Client: The target is a DUF1918 domain-containing protein from Streptomycetaceae: MYREGDYVEPVDEKVRAVRHPGQILMAQPLPTGLRLTVQPFDGGLMWAMPSDSVRRAQPPPTPNP

The starting nanobody is: EVQLLESGGGEVQPGGSLRLSCAASGFTLSDYIMSWYRQAPGKQREWVSIINSRGSTDYAESVKGRFTISRDNAKNTLYLQMSSLRAEDTAVYYCARITFRRRGGRRTIIYRYWGQGTLVTVKP

Consultant: Every structure and binding effect here comes from computed models of the complex, not from measurement.

Client: Numbering each chain sequentially, the first mutant has I33F and D58S. Binder I33 in CDR1 touches target L25 and Q39, while D58 in CDR2 forms a salt bridge with target R35 and a hydrogen bond to T37. Is it a weaker or stronger partner?

Consultant: Much weaker, the predictions suggest, with no reliable binding pose. The larger ring may crowd its neighbours, or the lost charge may matter, but the two cannot be separated here.

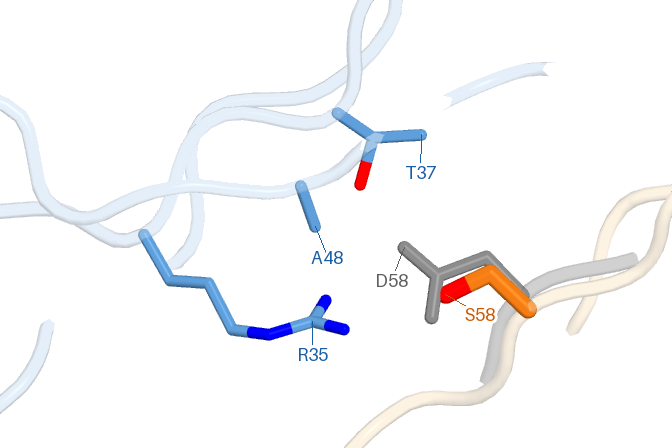
D58S is overlaid on the earlier pose, with the old side chain gray, the new one orange, and target R35, T37 and A48 blue. Dashes in these pictures mark polar contacts in a single prediction; only those that persist from model to model count as bonds in the text.

Client: Binder R54 in CDR2 rests against target G44, and R102 in CDR3 against target P63. Are R54I and R102Q likely to hurt the interaction?

Consultant: No, they are predicted to help, and this becomes the working design. I54 touches both G44 and L45 of the target, while Q102 only grazes target T62. The added hydrophobic contact is a plausible cause, though neither substitution is isolated.

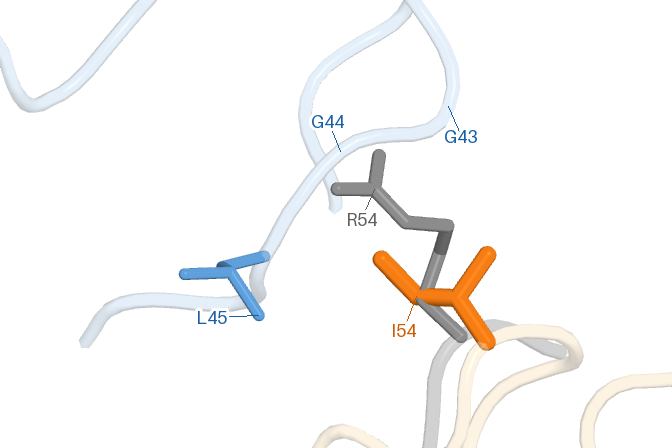
R54I is shown beside target G43, G44 and L45.

Client: Binder N52 in CDR2 hydrogen-bonds to target Q39 and the G44 backbone, and lies against M46. Is binding better with N52H?

Consultant: No, it is predicted to be far worse, and the binder cannot be placed confidently. Histidine's bulkier ring probably cannot reproduce the geometry of the small amide's hydrogen bonds.

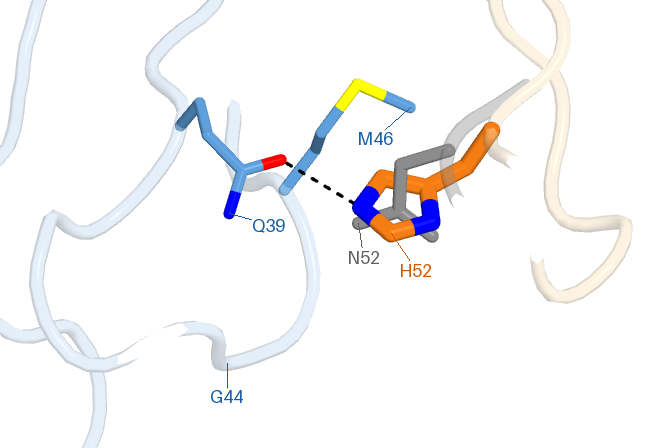
N52H is shown with target Q39, G44 and M46.

Client: What about N52V with S56T? Binder S56, also in CDR2, touches target L45 and hydrogen-bonds to the M46 backbone. Weaker or stronger?

Consultant: Much weaker, as modelled. Both new residues touch target M46, but their predecessors' hydrogen bonds are gone. Binder I33 also loses target Q39, and I54 loses target G44. Packing alone seems a poor replacement for these polar contacts.

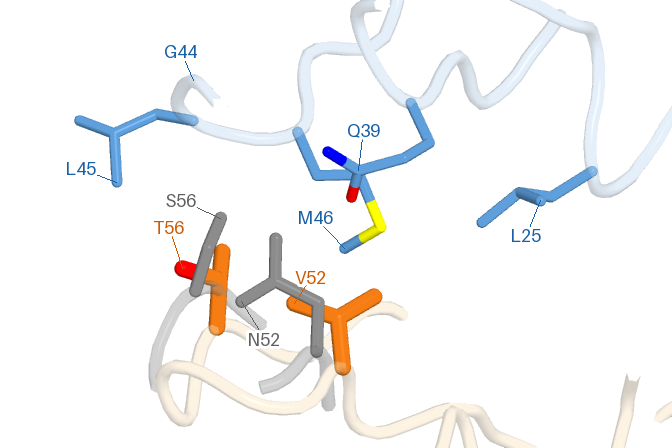
N52V and S56T are shown with target Q39, G44, L45 and M46.

Client: In CDR3, F100 lies against target Q23 and L25, while Q102 hardly reaches target T62. Would F100T and Q102R hurt?

Consultant: No, the pair is expected to help, and both enter the working design. T100 only brushes target Q23, but the restored R102 hydrogen-bonds to target T62 and the P60 backbone. Binder T108 also gains packing against target Y7 and a hydrogen bond to Q23. The loop may settle better, though the credit cannot be divided.

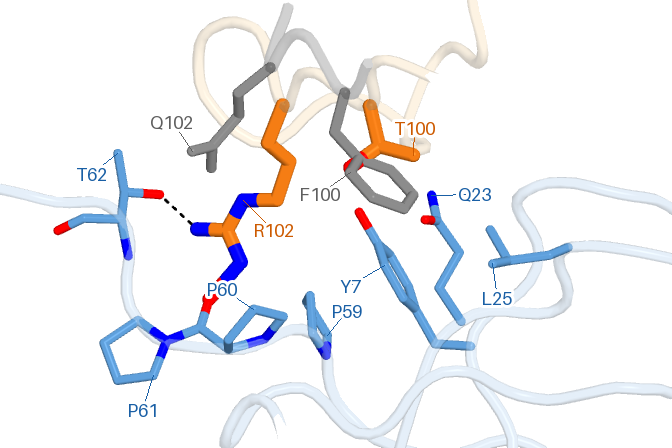
F100T and Q102R are shown with target Y7, Q23, L25, P60 and T62.

Client: Binder S56 bonds to the backbone of target M46, a residue that neighbouring binder T57 just grazes. Does the nanobody bind better with S56G and T57R?

Consultant: No, far worse in the prediction, with no dependable pose. Glycine removes the bonding hydroxyl and may loosen CDR2, although the arginine could contribute too.

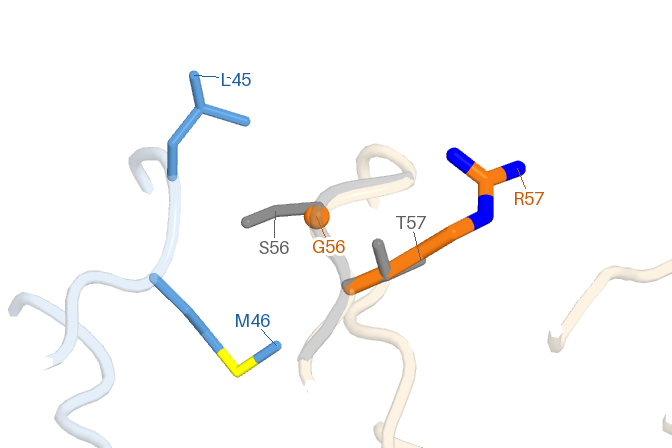
S56G and T57R are shown beside target L45 and M46.

Client: In CDR3, T108 rests on target Y7, bonds to it through its own backbone, and hydrogen-bonds to target Q23. Binder I110 touches target E4 and L25. Do T108P and I110W make a weaker or stronger partner?

Consultant: A much weaker one, by prediction. P108 still touches Y7 but loses both hydrogen bonds, and W110 keeps only L25. Proline lacks a backbone NH and restricts the loop, which may explain part of the loss. A new salt bridge from binder R107 to target D6 does not rescue it.

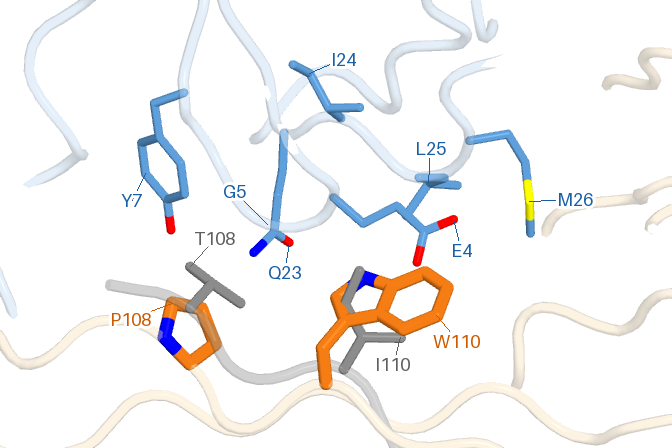
T108P and I110W are shown with target E4, Y7, Q23 and L25.

Client: Binder R107 in CDR3 sits against target R3, another positive residue. Is R107D likely to hurt when paired with T108F, at the contact with target Y7 and Q23?

Consultant: Yes, predicted binding falls. D107 finds no steady partner, and F108 touches target Y7 and P59 without threonine's hydrogen bonds. Losing those may outweigh any relief from charge repulsion.

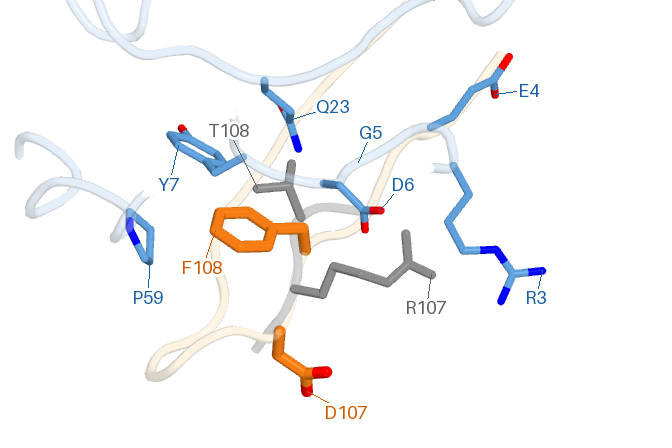
R107D and T108F are shown with target R3, Y7, Q23 and P59.

Client: Binder I54 covers target G44 and L45, and R102 bonds to target P60 and T62. Is binding better with I54T and R102L?

Consultant: No, it is computed to be far worse, with no trustworthy pose. Threonine offers less hydrophobic surface and leucine's side chain cannot hydrogen-bond, so either could be responsible.

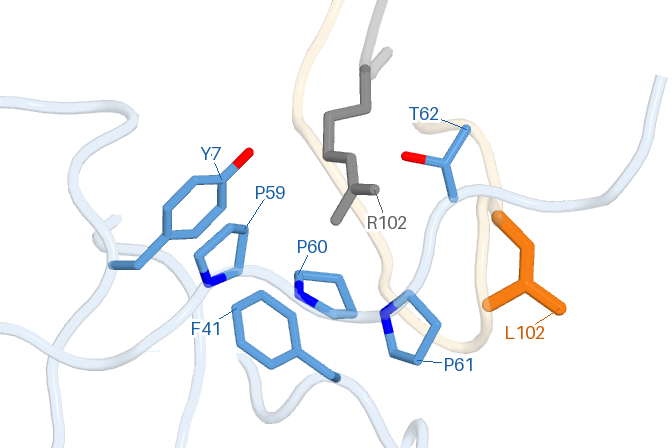
R102L is overlaid on the earlier pose near target Y7, F41, P60 and T62.

Client: Return to binder R107, beside target R3, and T108, bonded to target Y7 and Q23. Is the mutant with R107L and T108D weaker or stronger?

Consultant: Neither, according to the models, so the working design stays. L107 skims target Y7 and Q23, while D108 keeps the packing and backbone bond to Y7. That bond may matter more than the lost one to Q23.

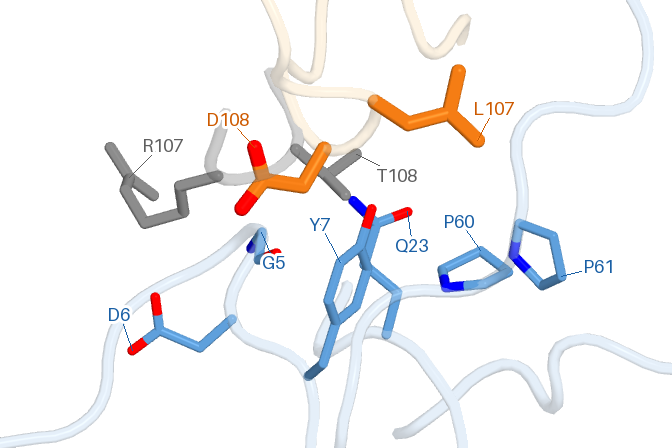
R107L and T108D are shown near target Y7 and Q23, with the old binder laid onto the new pose.

Client: Would I54M and R107G hurt, given that I54 touches target G44 and L45, and R107 touches target R3?

Consultant: No, the predicted interaction stays about the same, and neither is kept. M54 retains only G44, while the G107 backbone bonds to target Y7. Binder R103 gains a salt bridge with target D6 but also approaches R3. These gains and losses may cancel.

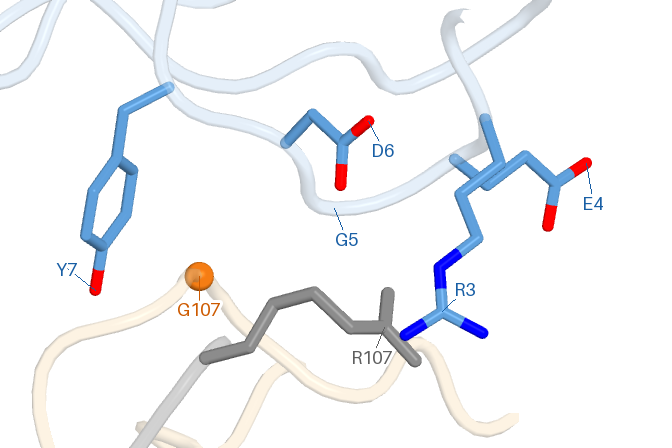
R107G is shown with target R3, D6 and Y7.

Client: Does the nanobody bind better with T108A alone? That threonine holds target Y7 and Q23.

Consultant: Yes, predicted binding improves, and A108 joins the working design. It keeps the backbone bond to Y7, nestles against Y7 and Q23, and adds a backbone-to-backbone bond with target G5. Binder R107 gains a salt bridge with target D6 and a backbone bond to Y7, although R102 loses its bond to target T62. The smaller side chain probably lets the loop lie closer.

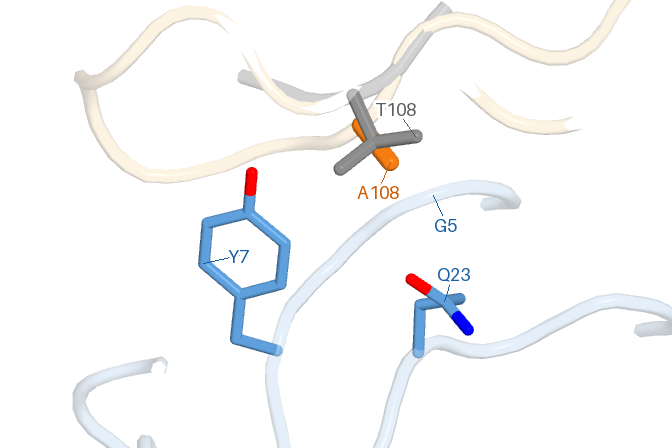
T108A is shown with target G5, Y7 and Q23.

Client: Binder I50 in CDR2 touches target L25 and M46. R102 now lies against target Y7, F41 and P59 and bonds to the P60 backbone. Weaker or stronger with I50V and R102W?

Consultant: Apparently neither, as computed, so they are not carried forward. V50 touches target M26 and M46. W102 spreads over target Y7, Q23, F41 and the proline-rich tail, with hydrogen bonds to T62 and N64. The contacts do not explain why this broader footprint brings no gain.

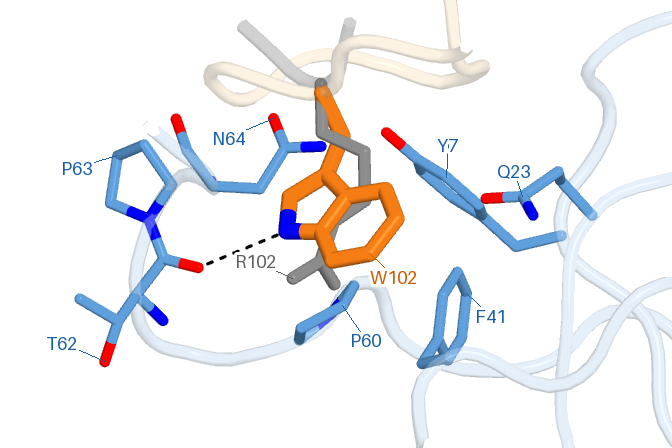
R102W is shown with target Y7, Q23, F41, T62 and N64.

Client: Binder I51 in CDR2 has only a glancing contact with target M46. Is I51A likely to hurt?

Consultant: No, binding is expected to stay about level, and the working design is unchanged. A51 also just brushes M46, so this side chain probably contributes little to the interface.

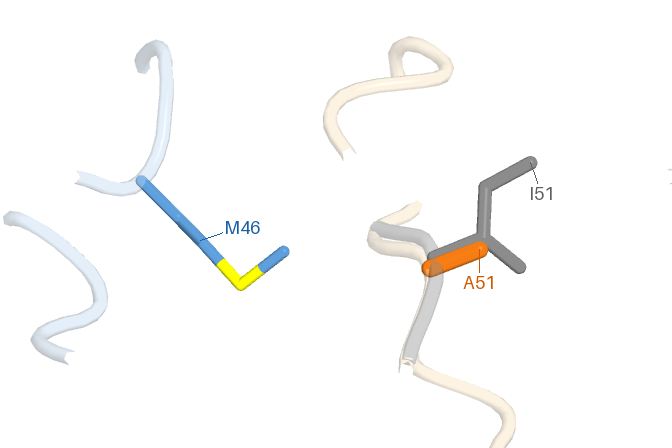
I51A is shown near target M46.

Client: Is binding better with S56A alone? The serine touches target L45 and bonds to the M46 backbone.

Consultant: No, far worse by prediction. A56 touches both target residues, but the hydrogen bond disappears. Since only a hydroxyl is removed, that bond is very likely what makes serine valuable here.

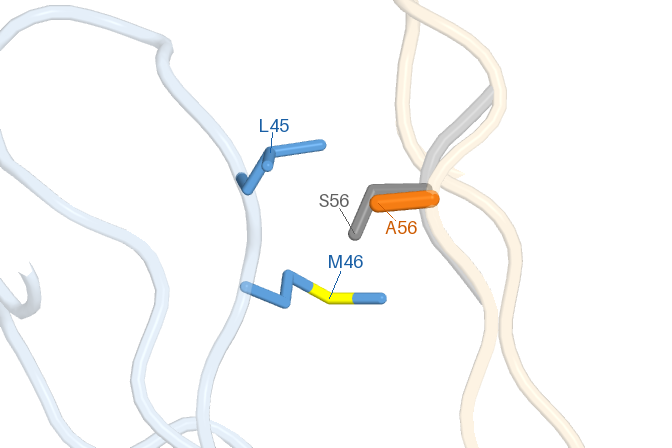
S56A is shown beside target L45 and M46.

Client: Binder D58 pairs with target R35 and hydrogen-bonds to T37. Is the D58T mutant a weaker or stronger partner?

Consultant: Weaker, the models indicate. T58 rests against target T37 and M46 but makes neither polar contact. Binder Y37 and I50 gain contact with target M26, while framework E61 loses its backbone bond to target Q28. The extra packing apparently cannot replace the carboxylate.

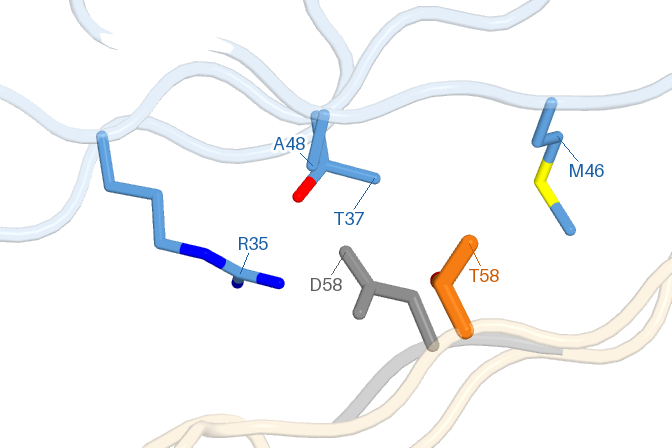
D58T is shown with target R35, T37, M46 and A48.

Client: Binder R107 now touches target R3, G5 and D6, with a salt bridge to D6 and a backbone bond to Y7, though target R3 and R56 put like charges nearby. Would R107L hurt?

Consultant: Yes, the predicted loss is large. L107 only grazes Y7, and binder A108 loses its backbone bonds to target G5 and Y7. Leucine is tolerated alongside D108, and glycine alongside T108, so arginine seems to matter specifically in the loop arrangement that comes with A108.

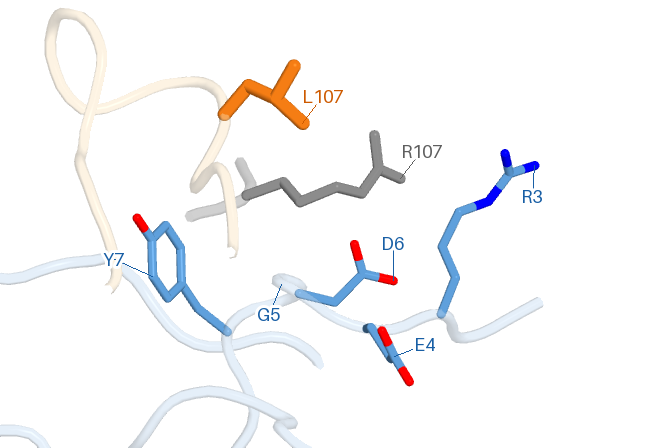
R107L is shown with target R3, G5, D6 and Y7.

Client: Binder D58 holds target R35 and T37, while its neighbour Y59 scarcely reaches target Q28 and R35. Is binding better with D58K and Y59L?

Consultant: No, it is modelled as far worse, and no convincing pose emerges. Lysine puts a positive charge opposite R35, probably turning attraction into repulsion, though Y59L may share the blame.

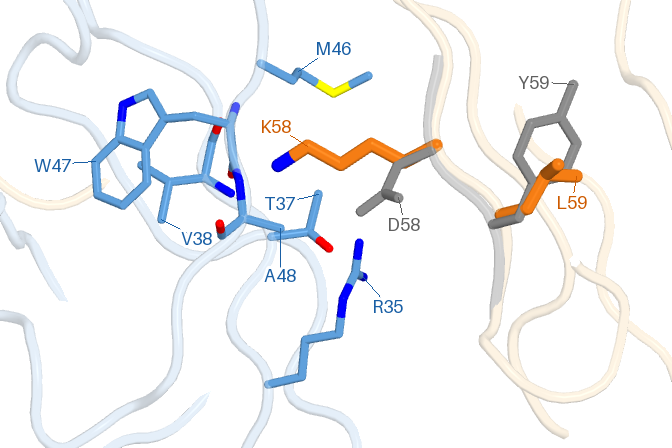
D58K and Y59L are overlaid on the earlier pose near target R35, T37 and M46.

Client: Which design comes out best overall?

Consultant: The working design with R54I, F100T and T108A, and position 102 back to arginine. It is predicted to bind far better than the start, with a confidently modelled interface. Its sequence is: EVQLLESGGGEVQPGGSLRLSCAASGFTLSDYIMSWYRQAPGKQREWVSIINSIGSTDYAESVKGRFTISRDNAKNTLYLQMSSLRAEDTAVYYCARITTRRRGGRRAIIYRYWGQGTLVTVKP

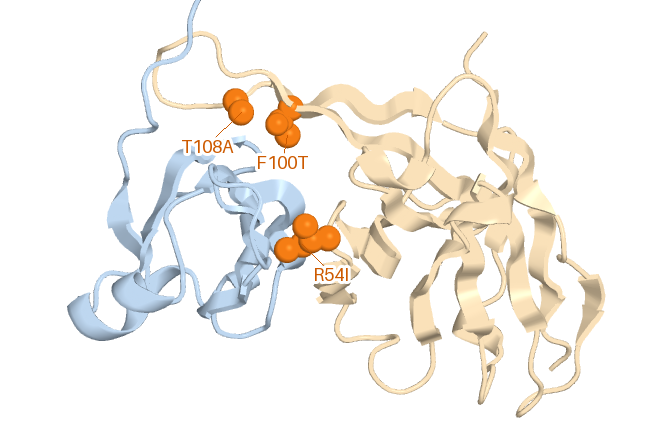
The whole final complex is shown with the target pale blue, the binder pale orange, and side chains that differ from the start as orange spheres.

Client: What does this target want from a binder?

Consultant: The predictions favor small, precisely placed polar side chains in CDR2: N52 for target Q39 and G44, S56 for the target's M46 backbone, and acidic D58 for target R35 and T37. Around them, hydrophobic binder residues I33, W47, I50 and I54 cover target L25, M26, L45 and M46.

In CDR3, they favor a small residue at 108 whose backbone can bond to target G5 and Y7, paired with R107 for target D6. Position 100 need not be aromatic, and a large residue at 102, such as arginine, can reach the target's tail.

They argue against losing CDR2's hydrogen bonds, removing or reversing the charge at 58, or putting leucine at 107 beside A108. Proline and phenylalanine at 108 also look risky, though both appear only in paired substitutions. Extra bulk is no dependable replacement for a well-placed hydrogen bond.